User: The target is an Actinomycetaceae DNA-binding protein of the methylated-DNA-[protein]-cysteine S-methyltransferase family. How does this 73-residue minibinder sit on it?

Target: MREELVEAVLRVVEEIPPGRVATYGMIARAVGTGPRVVGRIMHDWGGGVPWWRVVNVHGTFPTTVRGRGVFEWEREGIPHDPTRGKVLLGQCLVDQEWLDGVARTVRKNMLESPEL

Starting design: HSLELRIFRRYMEAFDKPFYRAERKAQFARRRGDDERARAAEEQMRPLEEEARAFQEEFFRLYGRDEFLRFLQ

Predicted structure:
């Protein structure tokens, strides 16, 4: 996995505002990769970013982390169904065009400071 | 509660973001075998932790123990 792609994905996630969410597919589109690649990056590297703001198209996580996600959603005020462990996406998804702009700024900043 | 919590979280995010970026930089460098860059990135993490702790202590002084503990939960 390319380090530049990993960092770009994580920096986009860092910029998602509190109380808002994005899907794996939205981030994948913004950075120019696939949803599975974003999911792998979040699984392997996501512990240091607001990972609970990134969900699948159903507003959920894999079952192994769902309880932790519900806790973070409650703490942050993200609208959700705590019984089903699902974010109410229609109330808190970021705009895709806004997210695309975030990714462009991230890439520009990484090119201007290319060291790691 | 809600306003102070949002302010506290925004300040803590300002310390967390560069901290975890430095941590990732160190992990990337170790995977490449570049111990010098890994150590430099790790040294960047320490002052960020110290600043975050100092902010938390000042927040505690301003708002008291009970209010601070609520903000952590």
């Amino acid at each position: 996995m390319r380090e530049e792609l990993v960092e770009a994905v994580l920096r986009v996630v860092e910029e998602i505002p509190p109380g808002r969410v994005a899907t794996y597919g939205m981030i994948a589109r913004a950075v120019g990769t696939g949803p599975r690649v974003v999911g792998r990056i979040m699984h392997d590297w996501g512990g240091g970013v607001p990972w609970w703001r990134v969900v699948n198209v159903h507003g959920t996580f894999p079952t192994t982390v769902r309880g932790r996600g519900v806790f973070e959603w409650e703490r942050e005020g993200i609208p959700h169904d705590p019984t089903r462990g699902k974010v109410l996406l229609g109330q808190c998804l970021v705009d895709q065009e806004w997210l695309d702009g975030v990714a462009r700024t991230v890439r520009k900043n990484m090119l201007e400071s290319p060291e790691l | 509660h809600s306003l102070e919590l949002r302010i506290f979280r925004r300040y803590m995010e300002a310390f967390d973001k560069p901290f975890y970026r430095a941590e990732r930089k160190a992990q990337f460098a170790r995977r490449r075998g570049d111990d010098e860059r890994a150590r430099a990135a790790e040294e960047q993490m320490r002052p960020l932790e110290e600043e975050a702790r100092a902010f938390q202590e000042e927040f505690f002084r301003l708002y008291g123990r009970d209010e601070f503990l609520r903000f952590l939960q």

Reply: All structures and outcomes here come from computation, not experiment. The binder mainly uses its first helix. Its Gln27, Phe28 and Arg31 gather around target Trp45, while its Lys17, Arg21, Arg24 and Arg32 form salt bridges along an acidic stretch of the target: Glu3, Glu7, Glu14 and Glu15. This is the initial working design, against which swaps are compared.

User: What happens with Arg9 to Lys, Tyr20 to Val, Arg21 to His and Phe28 to Arg?

Reply: That scores far below the working design. The original residues touch target Arg75, Gly48, Glu14 and Trp45, respectively. The variant cannot be placed reliably, so its contacts are unknown, and no single swap can be blamed.

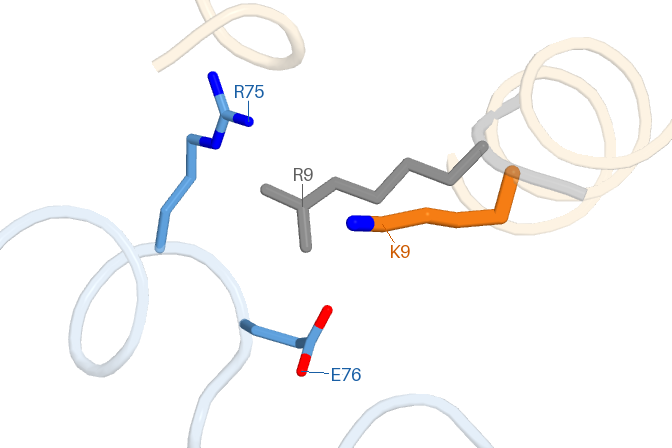
Arg9 to Lys, overlaid on the earlier pose near target Arg75 and Glu76, with the old side chain gray, the new one orange and target residues blue. Each close-up shows one of several predicted models, with close polar atoms joined by dashes; the text follows the consensus of the predictions, so the two can differ.

User: And Asp16 to Asn?

Reply: It scores above the start and becomes the working design. The swap removes a negative charge, but neither residue has a stable target contact. Binder Phe28 picks up target Leu116, while binder Arg9 lets go of target Arg75. These shifts don't clearly explain the gain.

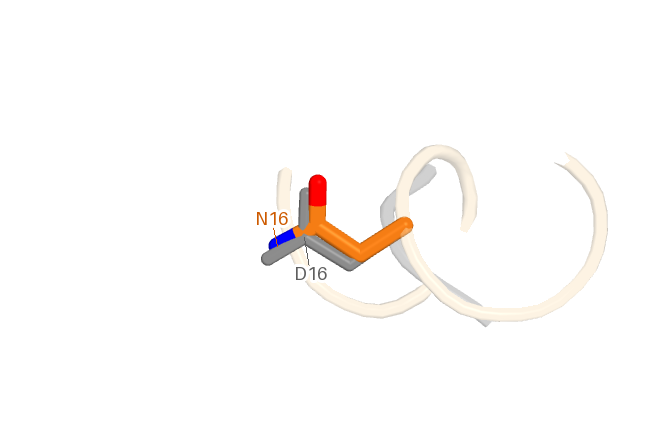
Asp16 to Asn, with no target residue near enough to draw.

User: What about Gln27 to Ile with Asp34 to Asn?

Reply: The pair scores below the working design. Ile27 rests against target Trp45 as glutamine does, and binder loop position 34 stays off the interface, so the contacts offer no explanation.

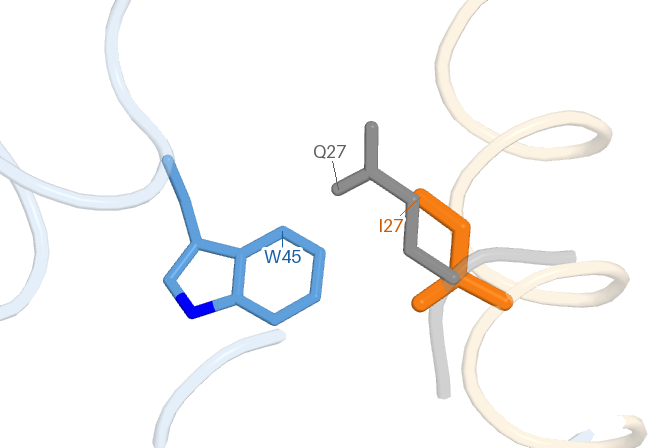
Gln27 to Ile beside target Trp45.

User: How do Arg9 to Tyr, Met12 to Arg, Glu13 to Asp and Phe59 to Leu fare?

Reply: Together they score above the working design, and all are kept. Binder positions 9 and 12 go from having no stable partner to engaging the target: Tyr9 lies against its Pro18, and Arg12 forms a salt bridge with its Glu15 and a hydrogen bond to its Glu14 backbone. Binder Phe8 also settles against that proline. Asp13 loses the glutamate's faint touch there, and position 59 stays out of contact. The added packing and charge pairing plausibly help, though no swap is isolated.

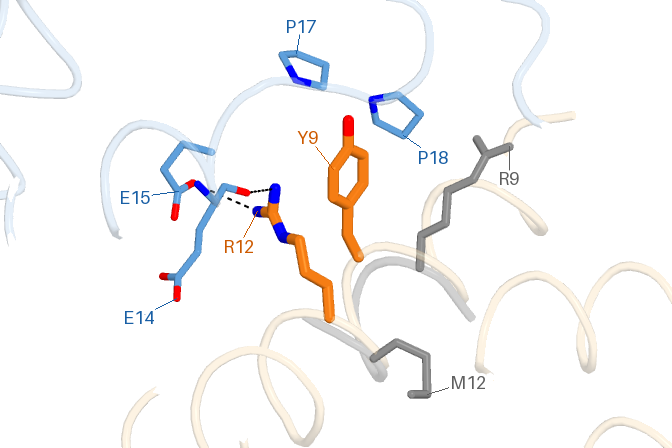
Arg9 to Tyr and Met12 to Arg near target Glu14, Glu15 and Pro18, with the old binder overlaid on the new pose.

User: What comes of Arg21 to Tyr with Phe28 to Leu?

Reply: This trial scores far below the working design and yields no dependable pose. It removes binder Arg21, which pairs with target Glu14, and the ring that spans target Glu3, Val6, Trp45 and Leu116. Either the lost charge or the smaller hydrophobic surface could matter.

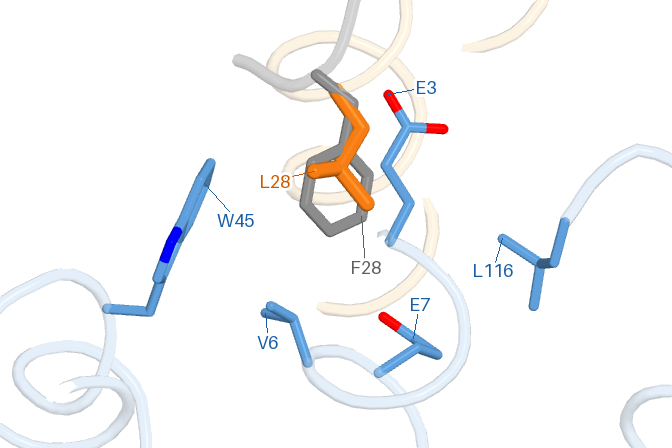
Phe28 to Leu among target Glu3, Val6, Glu7, Trp45 and Leu116.

User: And Arg31 to Leu with Arg32 to Lys?

Reply: They score below the working design. Leu31 still meets target Trp45, and Lys32 keeps the salt bridge to target Glu3, which binder Arg37 now joins. Lys32 lacks arginine's hydrogen bond to the target's Leu116 backbone, but that need not be the cause.

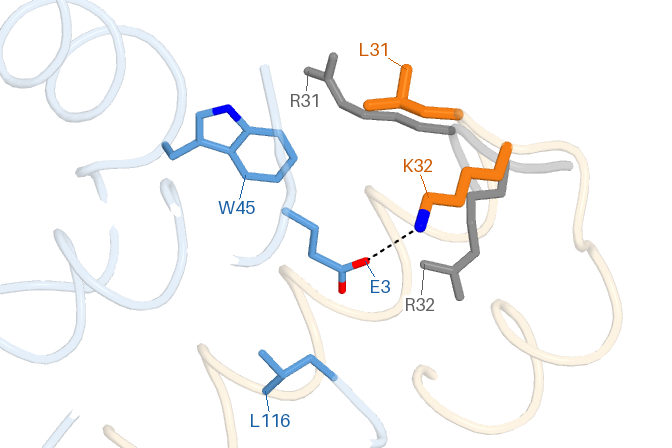
Arg32 to Lys and Arg31 to Leu near target Glu3, Trp45 and Leu116.

User: What does Gln27 to Ile do alone?

Reply: Alone, it scores far below the working design. Contact with target Trp45 persists, but binder Phe8 leaves target Pro18, and binder Arg12 loses target Glu14 and Glu15. Isoleucine branches close to the backbone and may shift how the helix sits, disturbing distant contacts.

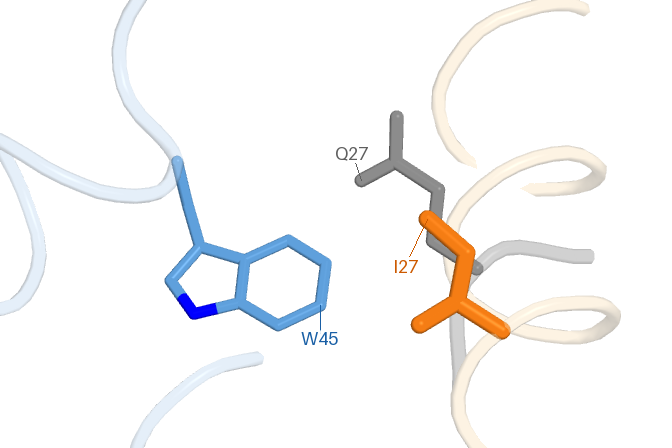
Gln27 to Ile next to target Trp45.

User: How about Phe8 to Tyr with Lys25 to Arg?

Reply: This pair scores above the working design and is carried forward. Tyr8 keeps the ring against target Pro18 and, now bearing a hydroxyl, adds a hydrogen bond to target Arg53. Binder position 25 moves from touching target Leu116 to a salt bridge with target Glu115, which binder Arg37 gives up. Either new polar contact could account for the gain.

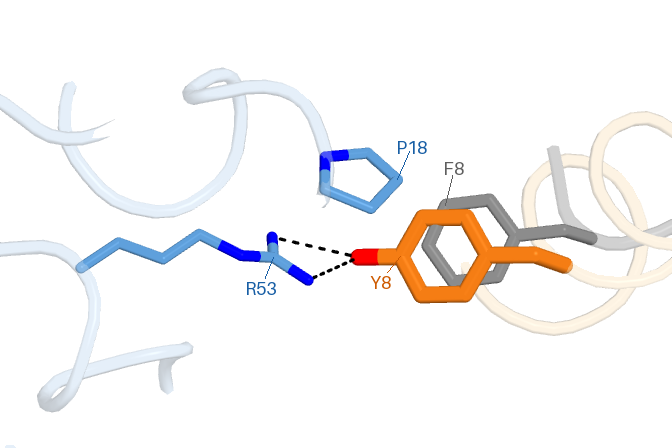
Phe8 to Tyr with target Pro18 and Arg53.

User: What about the binder's Tyr8 to Phe, Arg12 to Met, Pro18 to Ala and Arg25 to Lys?

Reply: The set scores far below the working design. Binder positions 8 and 12 disengage, Tyr9 comes off the target's Pro18, and Lys25 trades the target Glu115 salt bridge for contact with Leu116. The binder's own position 18 has no stable contact either way. The combined losses around the target's Pro18 loop may be responsible.

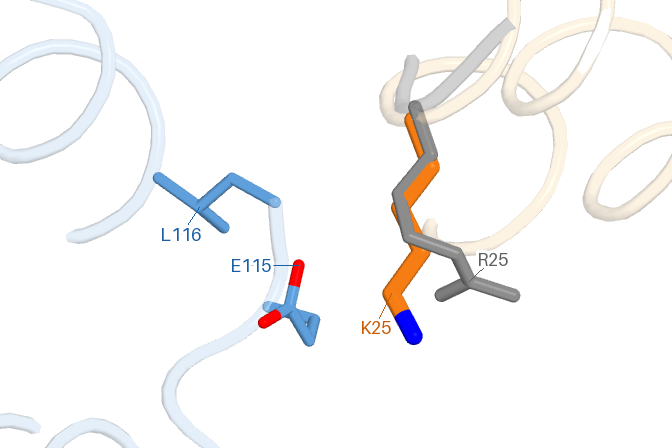
Arg25 to Lys near target Glu115 and Leu116.

User: And Arg12 to Tyr, Arg21 to Thr, Gln27 to Phe and Arg32 to Gln?

Reply: These score far below the working design, with no trustworthy placement. The arginines paired with target Glu15, Glu14 and Glu3 all become neutral, and a bulky ring replaces the glutamine beside target Trp45. Poorer charge matching is a reasonable guess.

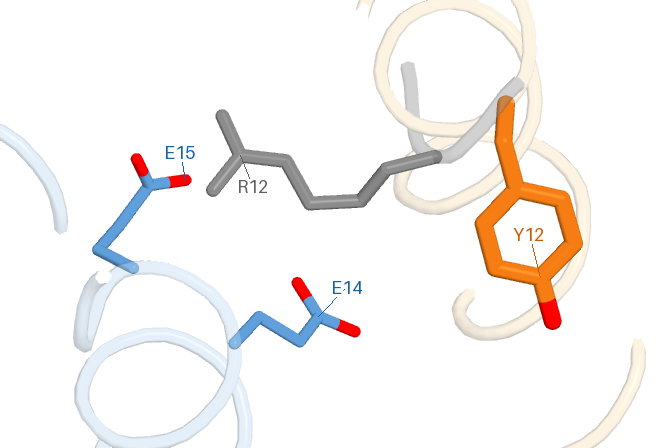
Arg12 to Tyr, overlaid on the earlier pose near target Glu14 and Glu15.

User: What does Arg31 to Gln do?

Reply: It scores about level with the working design, which stays as it is. Glutamine leans on target Trp45 as arginine does, suggesting that this contact needs no positive charge.

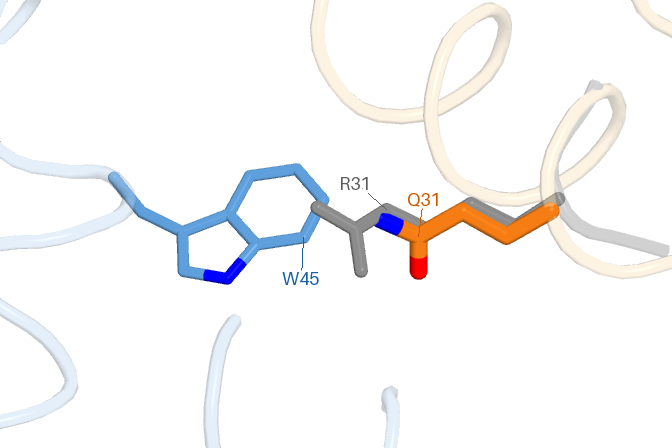
Arg31 to Gln beside target Trp45.

User: And Tyr8 to Arg?

Reply: Arginine scores below the working design's tyrosine. It only grazes target Pro18, Arg75 and Glu76, and the hydrogen bond to target Arg53 disappears. Elsewhere, binder Arg32 loses its bond to target Leu116, while the binder's Gln73 backbone gains one to target Arg75. A neutral ring probably suits a proline flanked by positive charge better.

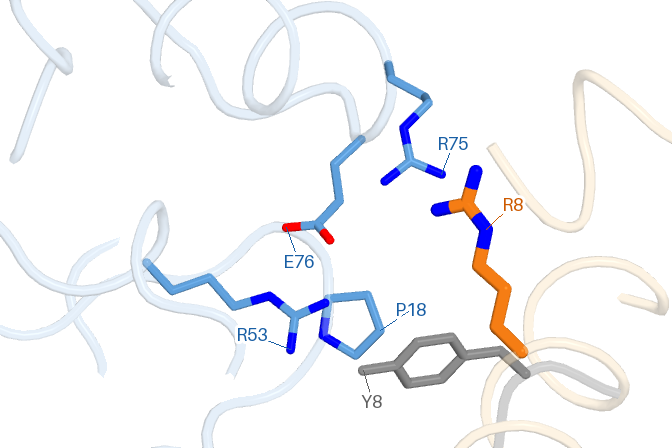
Tyr8 to Arg among target Pro18, Arg53, Arg75 and Glu76.

User: How does Arg31 to Lys fare?

Reply: The result is roughly a tie, so the working design keeps arginine. Lysine also lies against target Trp45, presumably offering the ring a similar run of methylene groups.

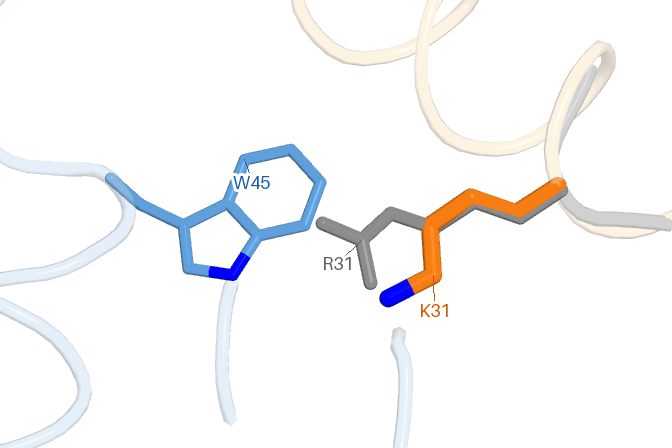
Arg31 to Lys beside target Trp45.

User: What about Tyr20 to Gln, Phe28 to Pro, Arg32 to Glu and Gln73 to Arg?

Reply: That trial scores far below the working design. Gln20 still touches target Gly48, but Pro28 retains only target Trp45, which binder Arg31 now leaves. Glu32 loses target Glu3 and Leu116, and Arg73 brings a like charge beside target Arg75. A proline within the helix and charge repulsion could both contribute.

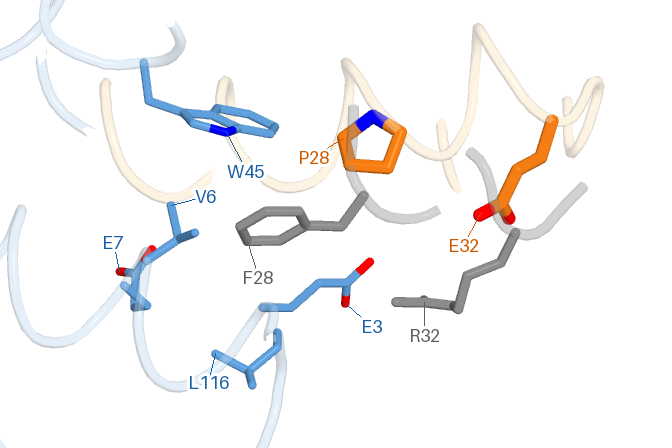
Phe28 to Pro and Arg32 to Glu near target Glu3, Val6, Glu7, Trp45 and Leu116.

User: And Arg12 to Met with Gln27 to Ile?

Reply: The two score below the working design. Met12 gives up arginine's bonds to target Glu14 and Glu15, while Ile27 stays against target Trp45. Since Ile27 is costly alone, the drop cannot be pinned on methionine.

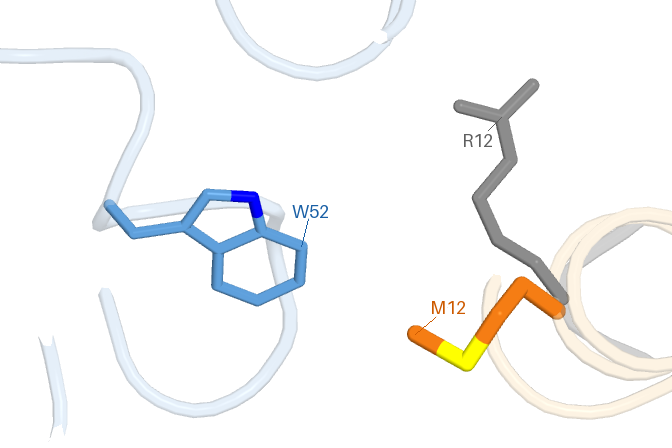
Arg12 to Met with target Trp52, the old binder overlaid on the new pose.

User: What happens with Arg32 to Phe?

Reply: It scores about the same as the working design and isn't kept. The bonds to target Glu3 and Leu116 vanish, binder Arg24 leaves target Trp45, and binder Phe28 leaves Leu116. However, binder Arg37 gains a salt bridge to target Glu3 and a hydrogen bond to the target's Glu115 backbone, which may compensate.

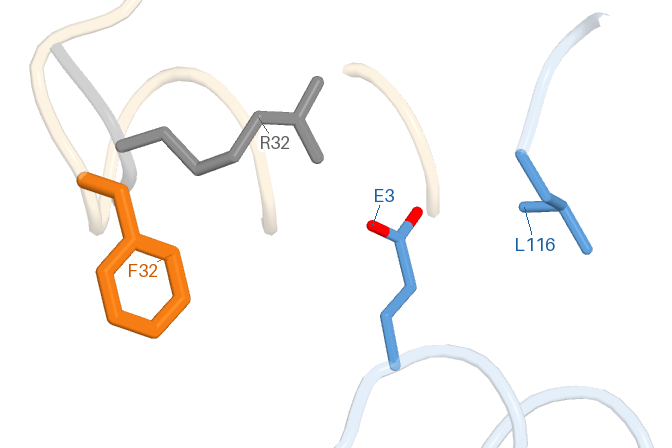
Arg32 to Phe near target Glu3 and Leu116.

User: How about Leu5 to Arg, Arg24 to Lys, Arg25 to Gly and Arg31 to Ile?

Reply: This combination scores far below the working design, and its pose is uncertain. Before the swaps, Leu5 only brushes target Pro18 and Arg31 touches target Trp45. Arg24 bridges target Glu7 and Glu14 while lying against Leu10 and Trp45, a role lysine may not fill. Glycine removes the charge facing target Glu115 and tends to loosen helices. These effects cannot be separated here.

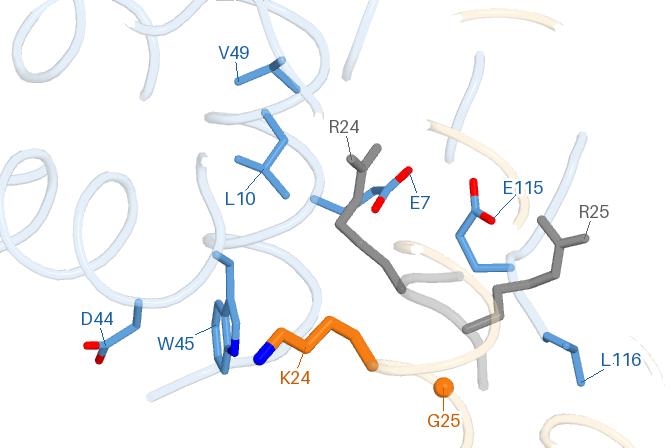
Arg24 to Lys and Arg25 to Gly with target residues including Glu7, Leu10, Trp45 and Glu115.

User: And Ala14 to Val?

Reply: Valine scores on a par with alanine, leaving the working design unchanged. Neither makes a lasting target contact, which fits the result.

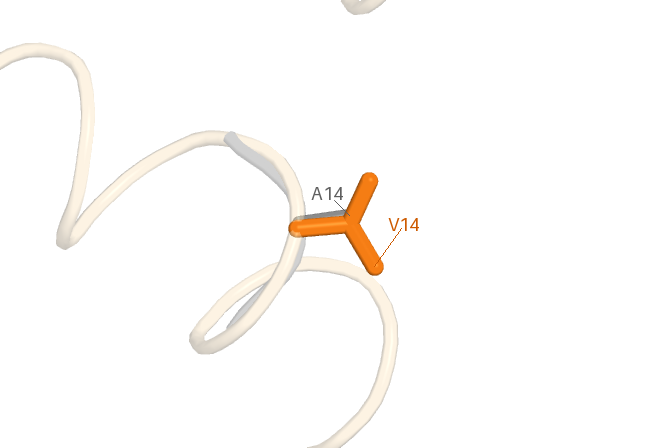
Ala14 to Val, with no target residue in drawing range.

User: What of Ser2 to Pro, Arg12 to Met, Arg25 to Lys and Asp35 to Glu?

Reply: They score about even with the working design and aren't adopted. Binder positions 2 and 35 remain off the interface. Met12 loses target Glu14 and Glu15, and Lys25 touches target Glu115 and Leu116 without a salt bridge. Unless the other swaps compensate, both arginines seem dispensable. That points to the binder's Tyr8 to Phe or Pro18 to Ala in the earlier large drop involving these same reversions.

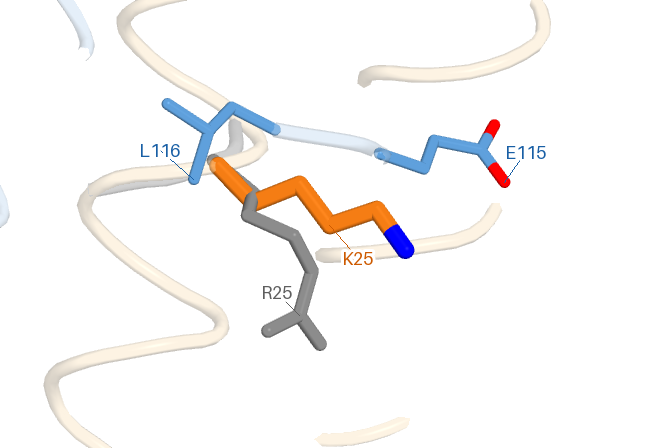
Arg25 to Lys beside target Glu115 and Leu116.

User: Which design is best overall?

Reply: The working design, which scores far above the start: HSLELRIYYRYRDAFNKPFYRAERRAQFARRRGDDERARAAEEQMRPLEEEARAFQEELFRLYGRDEFLRFLQ

It carries Phe8 to Tyr, Arg9 to Tyr, Met12 to Arg, Glu13 to Asp, Asp16 to Asn, Lys25 to Arg and Phe59 to Leu. Its interface is confidently predicted, though real binding is unknown.

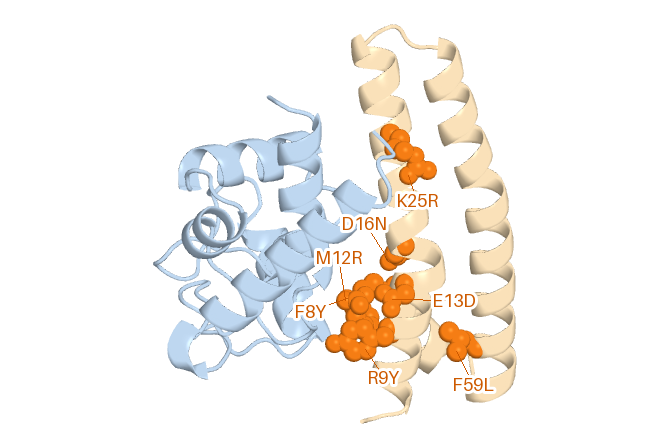
The final complex, with the target pale blue, the binder pale orange and side chains that differ from the start as orange spheres.

User: What does this target want from a binder?

Reply: The predictions favor a helix with aromatic rings at both ends of its contact face and positive charges between them. At one end, binder Tyr8 and Tyr9 cover target Pro18, with Tyr8 also bonding to target Arg53. At the other, binder Phe28 spans target Val6 and Trp45, with Gln27 alongside. Between them, binder Lys17, Arg21 and Arg24 meet target Glu7, Glu14 and Glu15. Support for positions 21, 24 and 28 comes only from grouped swaps, and Lys17 is never varied.

There is more latitude at binder position 31, where arginine, lysine and glutamine score alike, and at 32, which tolerates phenylalanine. The arginines at 12 and 25 add salt bridges but appear replaceable. The predictions disfavor isoleucine at 27 and arginine at 8, along with combinations that replace Phe28 or remove the central arginines at 21 and 24.